# Editing an antibody Fv against a haemolysin-type calcium binding-related protein

The target was a haemolysin-type calcium binding-related domain-containing protein from Gammaproteobacteria.

Target sequence: MFSFSWVIGSGDGAQGGSTDDVQIEKVLDKVELILDRSGSVTLDVIDGGELGPESLQVETESGKSVISLGENTNDDYVVRTFTSRSVHDEKVLILGNEWDSKLVCEDSALVKAIVKEFLSTGNVSRDVLS

Starting heavy chain (HC) and light chain (LC), each numbered sequentially: VH: EVQLVQSGAEVKKPGESLKISCKGSGYTNKNYGIAWVRQMPGKGLEWMGMIAPYDGNTRYSPSFQGQVTISADKSITTAYLQWSSLKASDTAMYYCARMVVLLFRASMYWGQGTLVTVSS VL: DIVMTQTPLSSPVTLGQPASISCRSSQSDNEFLLHLYISWLQQRPGQPPRLLIYKASRRASGVPDRFSGSGAGTDFTLKISRVEAEDVGVYYCMQNLQYPPTFGGGTKVEIK

Computed backbone of the complex, before any changes:
């Protein structure tokens, strides 16, 4: 069971909301909107076990996304991310924060696939988020 | 298990230099940083700054920019906080904390604290 | 910087009675996200801070269920349903939405 939170746009014109009545098509519609514009979507696991993935977040600006999955393990809370194979060593500004360019995903189809996998299985492949 | 172990308490005089340490263990360095937090006697918590994991870049709160130096060894497993010239007003407890830099969590892991006393 | 304002400064309570601590942020452009970046810390006397609540409402591992967090927008609350002797200490809210992270001024919970 999930909770879904979202912000579309940035600055004064930003609109957002949250719901515990999560429908995959509604989530994917918001993902499309942030990929076309800017913003963030967050999925939190409700009433999950003590271990495993608990949160997935996508933050996007200008078609560039940072994707994070938070996971409870026996001894630690760990974060898995998208990591590109880019050799560029630069900072990318997304939603007012600087990110290493290696953390930035520019593949919109992959972003949507990641969100869909998380909603369907409660996890994402470690080949995709490590 | 994750641990942050800080160097021992210090008693110093004004004008002396000091470098204290925080050694992390029990985790790999991906997506974590080490922050320093000051607590003056009888006061609340103040964020001083942190060192980020992938570039070793140091970021300071505006109140502490130019007042202290935060650094780390190459593996970012030991972080340091140092003063070139201590003042009596630097008397405080100093904590290190492991931060999760990508998601929205305050650290579950704090060092035990290092008491720094600066007096004539 | 986002300013975090806690009330009350001191909360003396009778053992077994509830306590409620409020935290209010200064306005920000992304206040819809702020609840994702709100944490509550406990500092018992002579000890380092300990994470209690993250994302405004999620209990950290090992935290008793008598602690609960709530809030949205700029207003957040930590509640202790039945205060125990071990709950004496200072409680801090913290935001990590906007650099630098900032703490509330703290609320001292004590037994009267």
């Amino acid at each position: 069971m999930f909770s879904f939170s979202w912000v579309i746009g940035s600055g004064d014109g930003a609109q957002g909301g949250s719901t515990d009545d999560v429908q995959i098509e509604k989530v994917l519609d918001k993902v499309e909107l942030i990929l076309d514009r800017s913003g963030s979507v967050t999925l939190d696991v409700i009433d999950g076990g003590e271990l495993g993935p608990e949160s997935l977040q996508v933050e996007t600006e200008s078609g560039k996304s940072v994707i994070s999955l938070g996971e409870n393990t026996n001894d630690d809370y760990v974060v898995r991310t998208f990591t590109s194979r880019s050799v560029h060593d630069e900072k990318v500004l997304i939603l007012g924060n600087e990110w290493d360019s290696k953390l930035v995903c520019e593949d919109s189809a992959l972003v949507k696939a990641i969100v869909k996998e998380f909603l369907s299985t409660g996890n994402v492949s470690r080949d995709v988020l490590s | 298990e994750v641990q942050l172990v800080q160097s021992g308490a210090e008693v110093k005089k004004p004008g002396e230099s000091l470098k204290i340490s925080c050694k992390g263990s029990g985790y790999t360095n991906k997506n974590y940083g080490i922050a320093w937090v000051r607590q003056m006697p009888g006061k609340g918590l103040e964020w001083m700054g942190m060192i980020a994991p992938y570039d070793g870049n140091t970021r300071y709160s505006p109140s502490f920019q130019g007042q202290v130096t935060i650094s780390a060894d190459k593996s970012i497993t030991t972080a340091y906080l140092q003063w070139s010239s201590l003042k009596a007003s630097d008397t405080a407890m100093y904590y290190c904390a492991r931060m999760v830099v990508l998601l929205f969590r305050a650290s579950m892991y704090w060092g035990q604290g290092t008491l720094v006393t600066v007096s004539s | 910087d986002i300013v975090m304002t806690q009330t009350p400064l001191s909360s003396p309570v009778t053992l077994g009675q509830p306590a409620s601590i409020s935290c209010r942020s200064s306005q920000s452009d992304n206040e819809f996200l702020l609840h994702l970046y709100i944490s509550w810390l406990q500092q018992r006397p002579g000890q380092p801070p300990r994470l209690l609540i993250y994302k405004a409402s999620r209990r950290a591992s090992g935290v008793p269920d008598r602690f609960s967090g709530s809030g949205a927008g700029t207003d957040f609350t930590l509640k202790i349903s039945r205060v125990e002797a071990e709950d004496v200490g200072v409680y801090y809210c913290m935001q990590n939405l906007q650099y630098p992270p900032t703490f509330g001024g703290g609320t001292k919970v004590e037994i009267k």

The structures and binding effects described here, however plausible, were computed rather than measured.

1. LC Y37L, in CDR-L1, was predicted to leave binding unchanged. Tyr37 had only grazed target Gln57 and Glu59, and leucine made no lasting contact, so there was probably little to lose. The starting design remained the parent sequence.

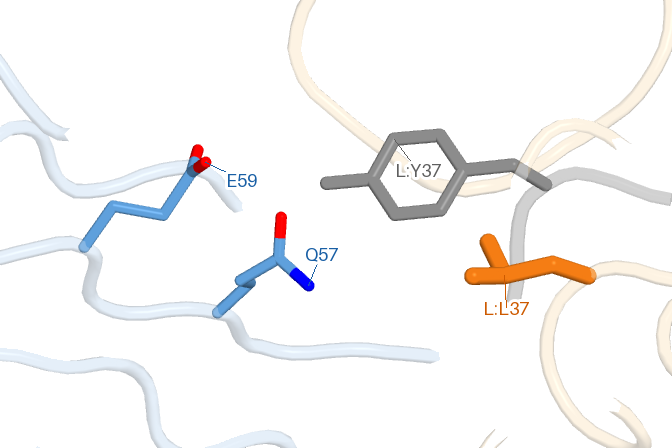
LC Y37L is shown near target Gln57 and Glu59, with the old side chain gray, the new one orange and target residues blue. Each close-up shows one of several predicted models, with close polar atoms joined by dashes; the text goes by what most predictions agree on, which may be fewer bonds.

2. A candidate combining HC M99L, V100G and L103P in CDR-H3 was about as likely to bind as the parent sequence, by the model. Neither residue at position 99 engaged the target, and Gly100 gave up valine's contact with target Val79. HC Leu103 had rested against target Gln57, Ser68, Tyr77 and Val79, whereas proline met target Trp99. The contacts did not explain why these losses were tolerated. The edits were not kept.

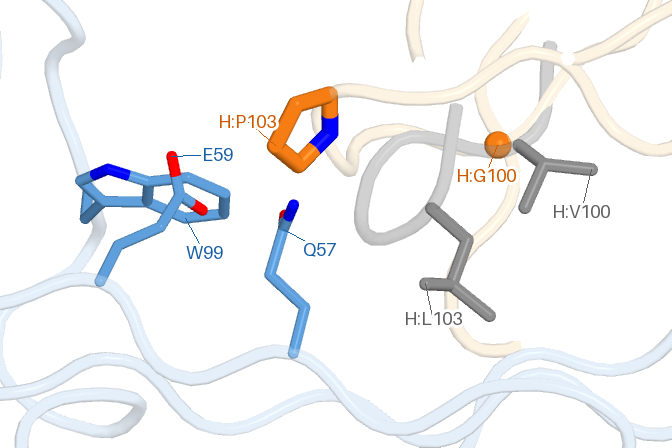
HC L103P and V100G are shown with target Gln57, Glu59 and Trp99, with the old binder laid onto the new pose.

3. The framework edit LC Y54N was not expected to alter affinity. Tyrosine had lain against target Glu54 and hydrogen-bonded to it, while the shorter asparagine did neither. That interaction appeared dispensable, and the parent sequence stayed as it was.

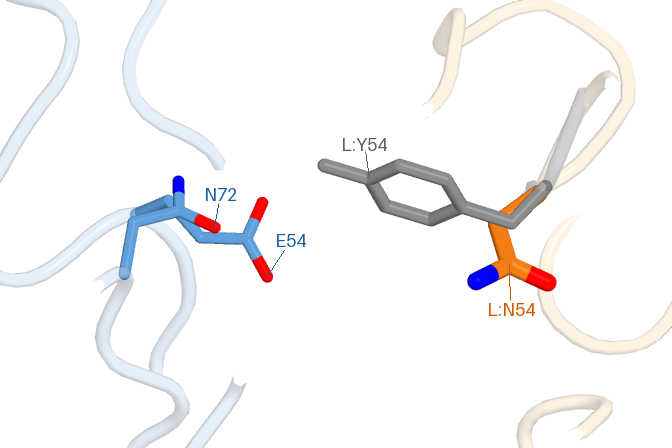
LC Y54N is shown near target Glu54 and Asn72.

4. LC R58K, in CDR-L2, had no clear effect on predicted binding. Arginine had brushed target Asp44 and Ile46, and lysine formed a salt bridge with target Glu54. A new charge pair may barely repay the cost of shedding water, which could explain the result. The edit was set aside.

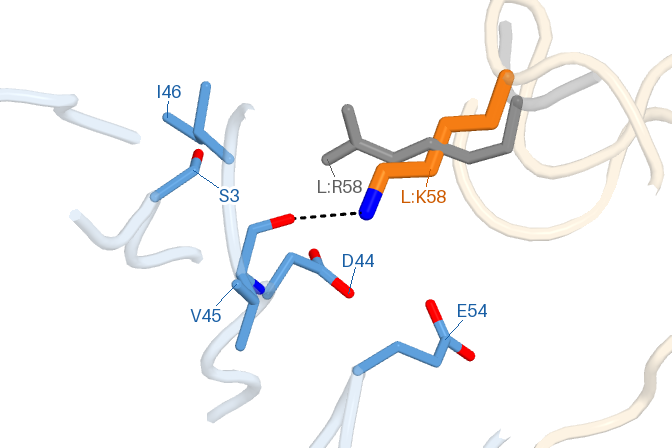
LC R58K is shown with target Asp44, Ile46 and Glu54.

5. With LC L36R in CDR-L1, the predicted stability of the complex stayed about the same. Leucine had only skimmed target Thr42, Asp44 and Gln57. Arginine hydrogen-bonded to target Ser5 and Thr42 and packed against the latter, but ordering its flexible side chain may have offset the gain. Leucine was retained.

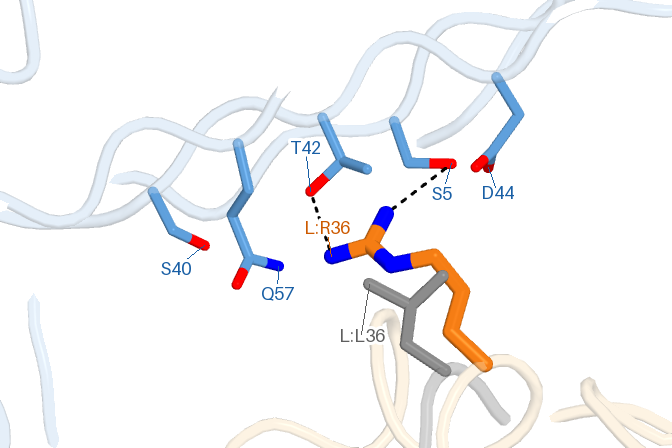
LC L36R is shown among target Ser5, Thr42, Asp44 and Gln57.

6. HC M108Q, in CDR-H3, was predicted to improve binding. Methionine had made no stable contact, and glutamine only just reached target Tyr77, so the benefit was probably indirect. Nearby, HC Phe104 settled against target Tyr77 and HC Arg105 paired with target Glu59, although HC Val100 and Leu102 lost some packing. This suggested that the loop had adjusted its fit. The candidate became the parent sequence.

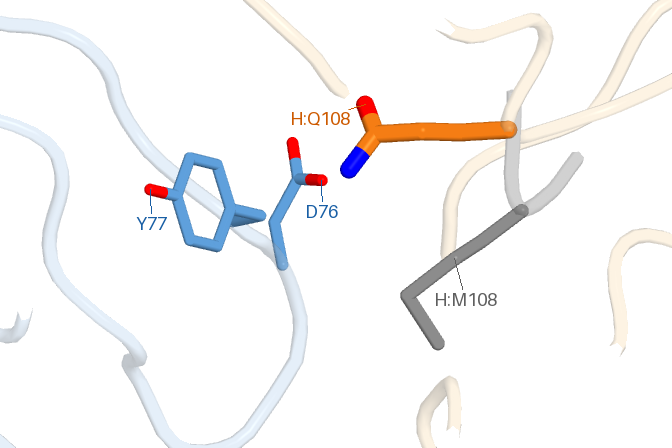
HC M108Q is shown beside target Asp76 and Tyr77.

7. HC R98F, at the base of CDR-H3, was expected to reduce affinity sharply. Arginine had formed a salt bridge with target Asp76, whereas the uncharged phenylalanine found no steady partner. New contacts from HC Thr28 and Asn29 did not compensate, which suggested that the charge pair mattered greatly. The edit was rejected.

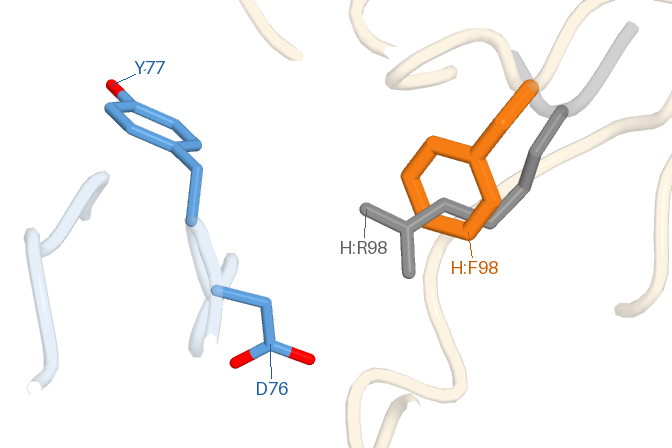
HC R98F is shown with target Asp76 and Tyr77.

8. Together, HC N31W in CDR-H1 and HC F104K and Y109R in CDR-H3 were predicted to strengthen binding. Trp31 kept asparagine's packing and backbone hydrogen bond with target Val79, and its broad ring also covered target Thr81 and Leu103. Lys104 gave up phenylalanine's contact with target Tyr77 and merely brushed target Asn97, while position 109 stayed at the fringe near target Asp75. HC Arg105 also gained a salt bridge to target Glu54. The wider packing of tryptophan plausibly helped, but this candidate could not separate the edits. All three entered the parent sequence.

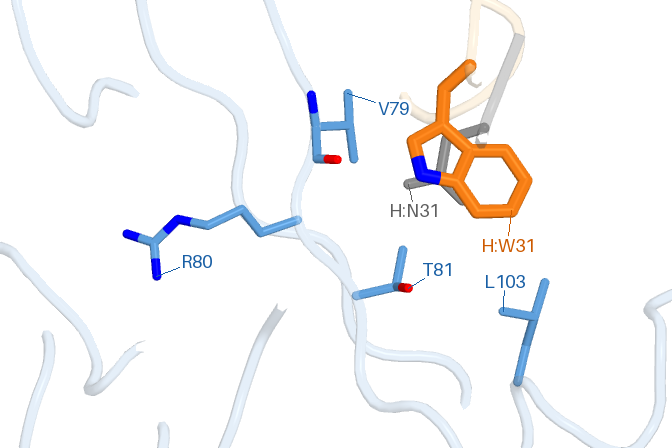
HC N31W is shown with target Val79, Thr81 and Leu103.

9. HC N29S in CDR-H1, with HC L103P and R105Y in CDR-H3, gave a candidate that was less likely to bind, by the model. Ser29 lost asparagine's contact with target Val78, and Pro103 retained only target Tyr77 among leucine's partners. Tyr105 lost both the salt bridge to target Glu54 and the packing against Tyr77. CDR-L1 contacts also fell away. Any of these losses could have contributed, and none of the edits was kept.

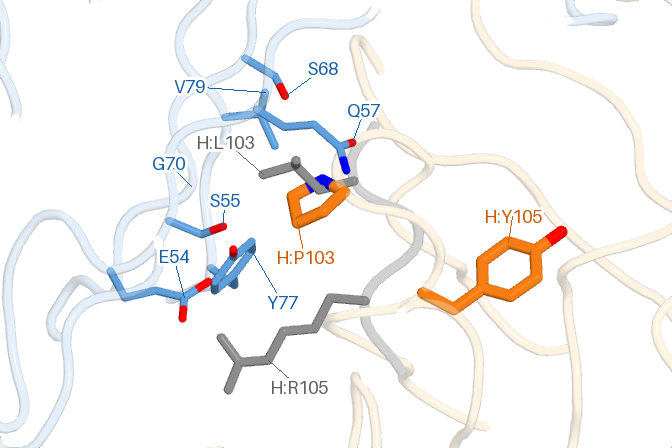
HC L103P and R105Y are shown with target Glu54, Gln57, Ser68, Tyr77 and Val79.

10. HC K104F, which restored the original CDR-H3 residue, was predicted to impair binding. Phenylalanine packed against target Ser55, whereas lysine had hardly touched the target, but the neighboring HC Arg105 lost its salt bridge to target Glu54. This single reversal supported a role for Lys104, perhaps in positioning the loop, and lysine was retained.

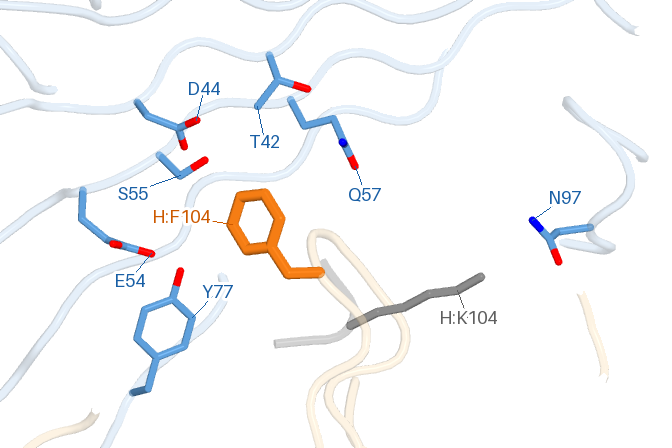
HC K104F is shown with target Glu54, Ser55, Tyr77 and Asn97.

11. The CDR-H3 edit HC L103V was predicted to destabilize the complex. Leucine had spanned target Gln57, Ser68, Tyr77 and Val79, but valine reached only Val79. Both side chains are hydrophobic, so the likely difference was leucine's longer reach across the target's strands. The parent sequence was unchanged.

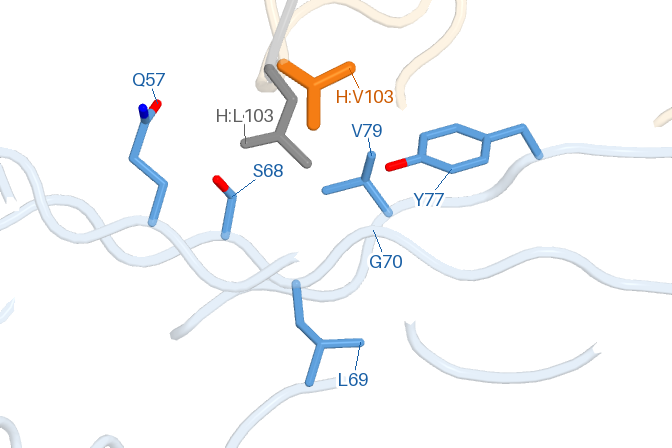
HC L103V is shown against target Gln57, Ser68, Tyr77 and Val79.

12. Combining HC W31Y in CDR-H1, HC L103Y in CDR-H3 and LC F32V in CDR-L1 was predicted to weaken binding greatly. Tyr31 exchanged tryptophan's contacts with target Val79, Thr81 and Leu103 for a hydrogen bond to the backbone of target Ser130. HC Tyr103 kept leucine's partners and added target Ser55, though HC Leu102 lost target Val79. LC Val32 scarcely reached target Gly16, where phenylalanine had covered Gln15 and Gly16. Lost aromatic packing was a plausible cause, but no single edit could be blamed. The candidate was dropped.

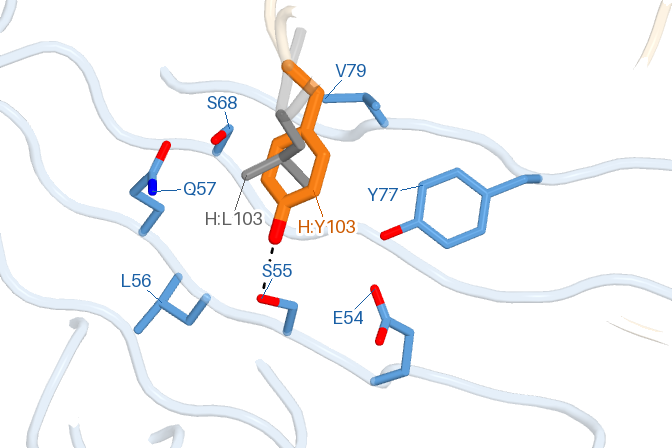
HC L103Y is shown with target Ser55, Gln57, Ser68, Tyr77 and Val79.

13. HC V100L, in CDR-H3, was expected to enhance affinity. Valine had packed against target Tyr77 alone, whereas leucine reached both Tyr77 and Val79. HC Tyr32 also came to rest against target Tyr77. The extra carbon probably filled this hydrophobic patch more completely, and the edit joined the parent sequence.

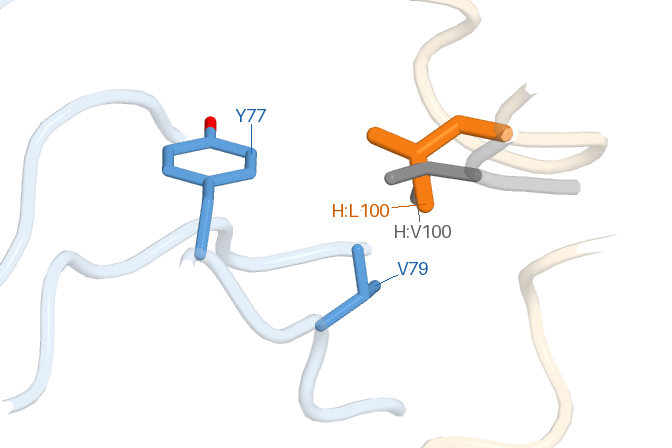
HC V100L is shown beside target Tyr77 and Val79.

14. A candidate carrying HC N29S and W31F in CDR-H1 and HC R105F in CDR-H3 was less likely to bind, by the model. Serine lost asparagine's packing against target Val78 and its hydrogen bond to the backbone of target Val79. Phe31 still covered target Thr81 and Leu103 but no longer reached Val79. Phe105 kept arginine's contact with target Tyr77, without the charge. A looser hold on the Val79 strand may have contributed, though the edits were not separated. All were discarded.

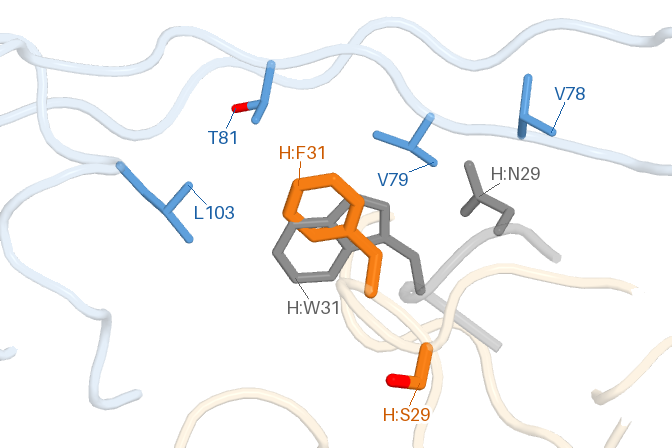
HC W31F and N29S are shown with target Val78, Val79, Thr81 and Leu103.

15. On its own, HC R105Y in CDR-H3 was predicted to weaken binding. Arginine had lain against target Tyr77, while tyrosine made only glancing contact with target Thr42, Ser55 and Gln57. HC Ala106 and Ser107 met target Tyr77 instead, but HC Tyr32 lost its hold there and HC Leu100 lost target Val79. Arginine seemed to support the surrounding packing in a way that neither aromatic replacement had matched, and it was retained.

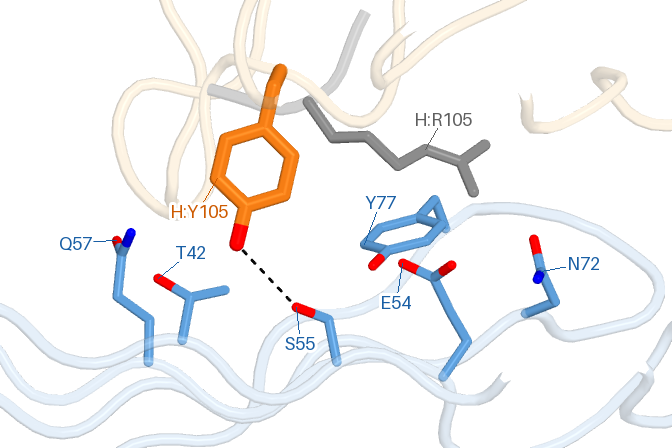
HC R105Y is shown with target Thr42, Ser55, Gln57 and Tyr77.

16. HC R98V, in CDR-H3, was predicted to destabilize the complex severely. Valine made no lasting target contact, and the salt bridge to target Asp76 disappeared. A small and a large hydrophobic residue had now fared similarly here, pointing to the missing charge pair as the likely cause. The edit was rejected.

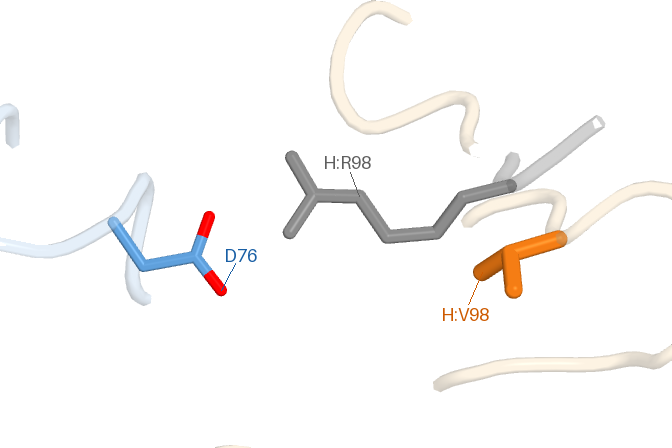
HC R98V is shown near target Asp76.

Candidate 13 was the best design overall and was expected to have far higher affinity than the start. It carried HC N31W, V100L, F104K, M108Q and Y109R, with the LC unchanged.

Final sequence: VH: EVQLVQSGAEVKKPGESLKISCKGSGYTNKWYGIAWVRQMPGKGLEWMGMIAPYDGNTRYSPSFQGQVTISADKSITTAYLQWSSLKASDTAMYYCARMLVLLKRASQRWGQGTLVTVSS VL: DIVMTQTPLSSPVTLGQPASISCRSSQSDNEFLLHLYISWLQQRPGQPPRLLIYKASRRASGVPDRFSGSGAGTDFTLKISRVEAEDVGVYYCMQNLQYPPTFGGGTKVEIK

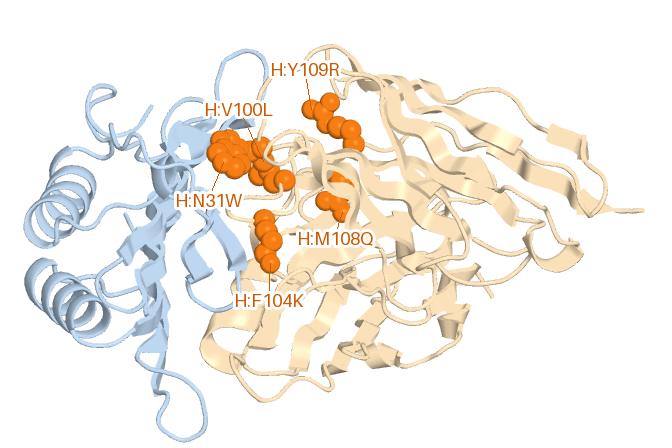
The whole final complex is shown with the target pale blue, the binder pale orange and the side chains that differ from the start as orange spheres.

The predictions favored a binder that covered the target's strands around Tyr77 and Val79 and paired HC Arg98 with the adjacent target Asp76. They favored leucine's hydrophobic reach at HC 100 and 103, arginine at HC 105, and lysine at HC 104 and glutamine at HC 108, these last two apparently acting indirectly. A broad tryptophan ring at HC 31, a hydrogen-bonding asparagine at HC 29 and phenylalanine at LC 32 were also favored, though only on the evidence of combined edits. HC Tyr32, Tyr54 and Leu102 added packing, while CDR-L1 lay over target Ser5, Val7 and Thr42, and LC Lys55 paired with target Asp44 and Glu54.

By the same predictions, the changes to avoid were hydrophobic replacements for HC Arg98, aromatic rings at HC 104 or 105, and a shorter side chain at HC 103 in the improved designs. Adding polar contacts at LC 36 or 58 brought no predicted gain.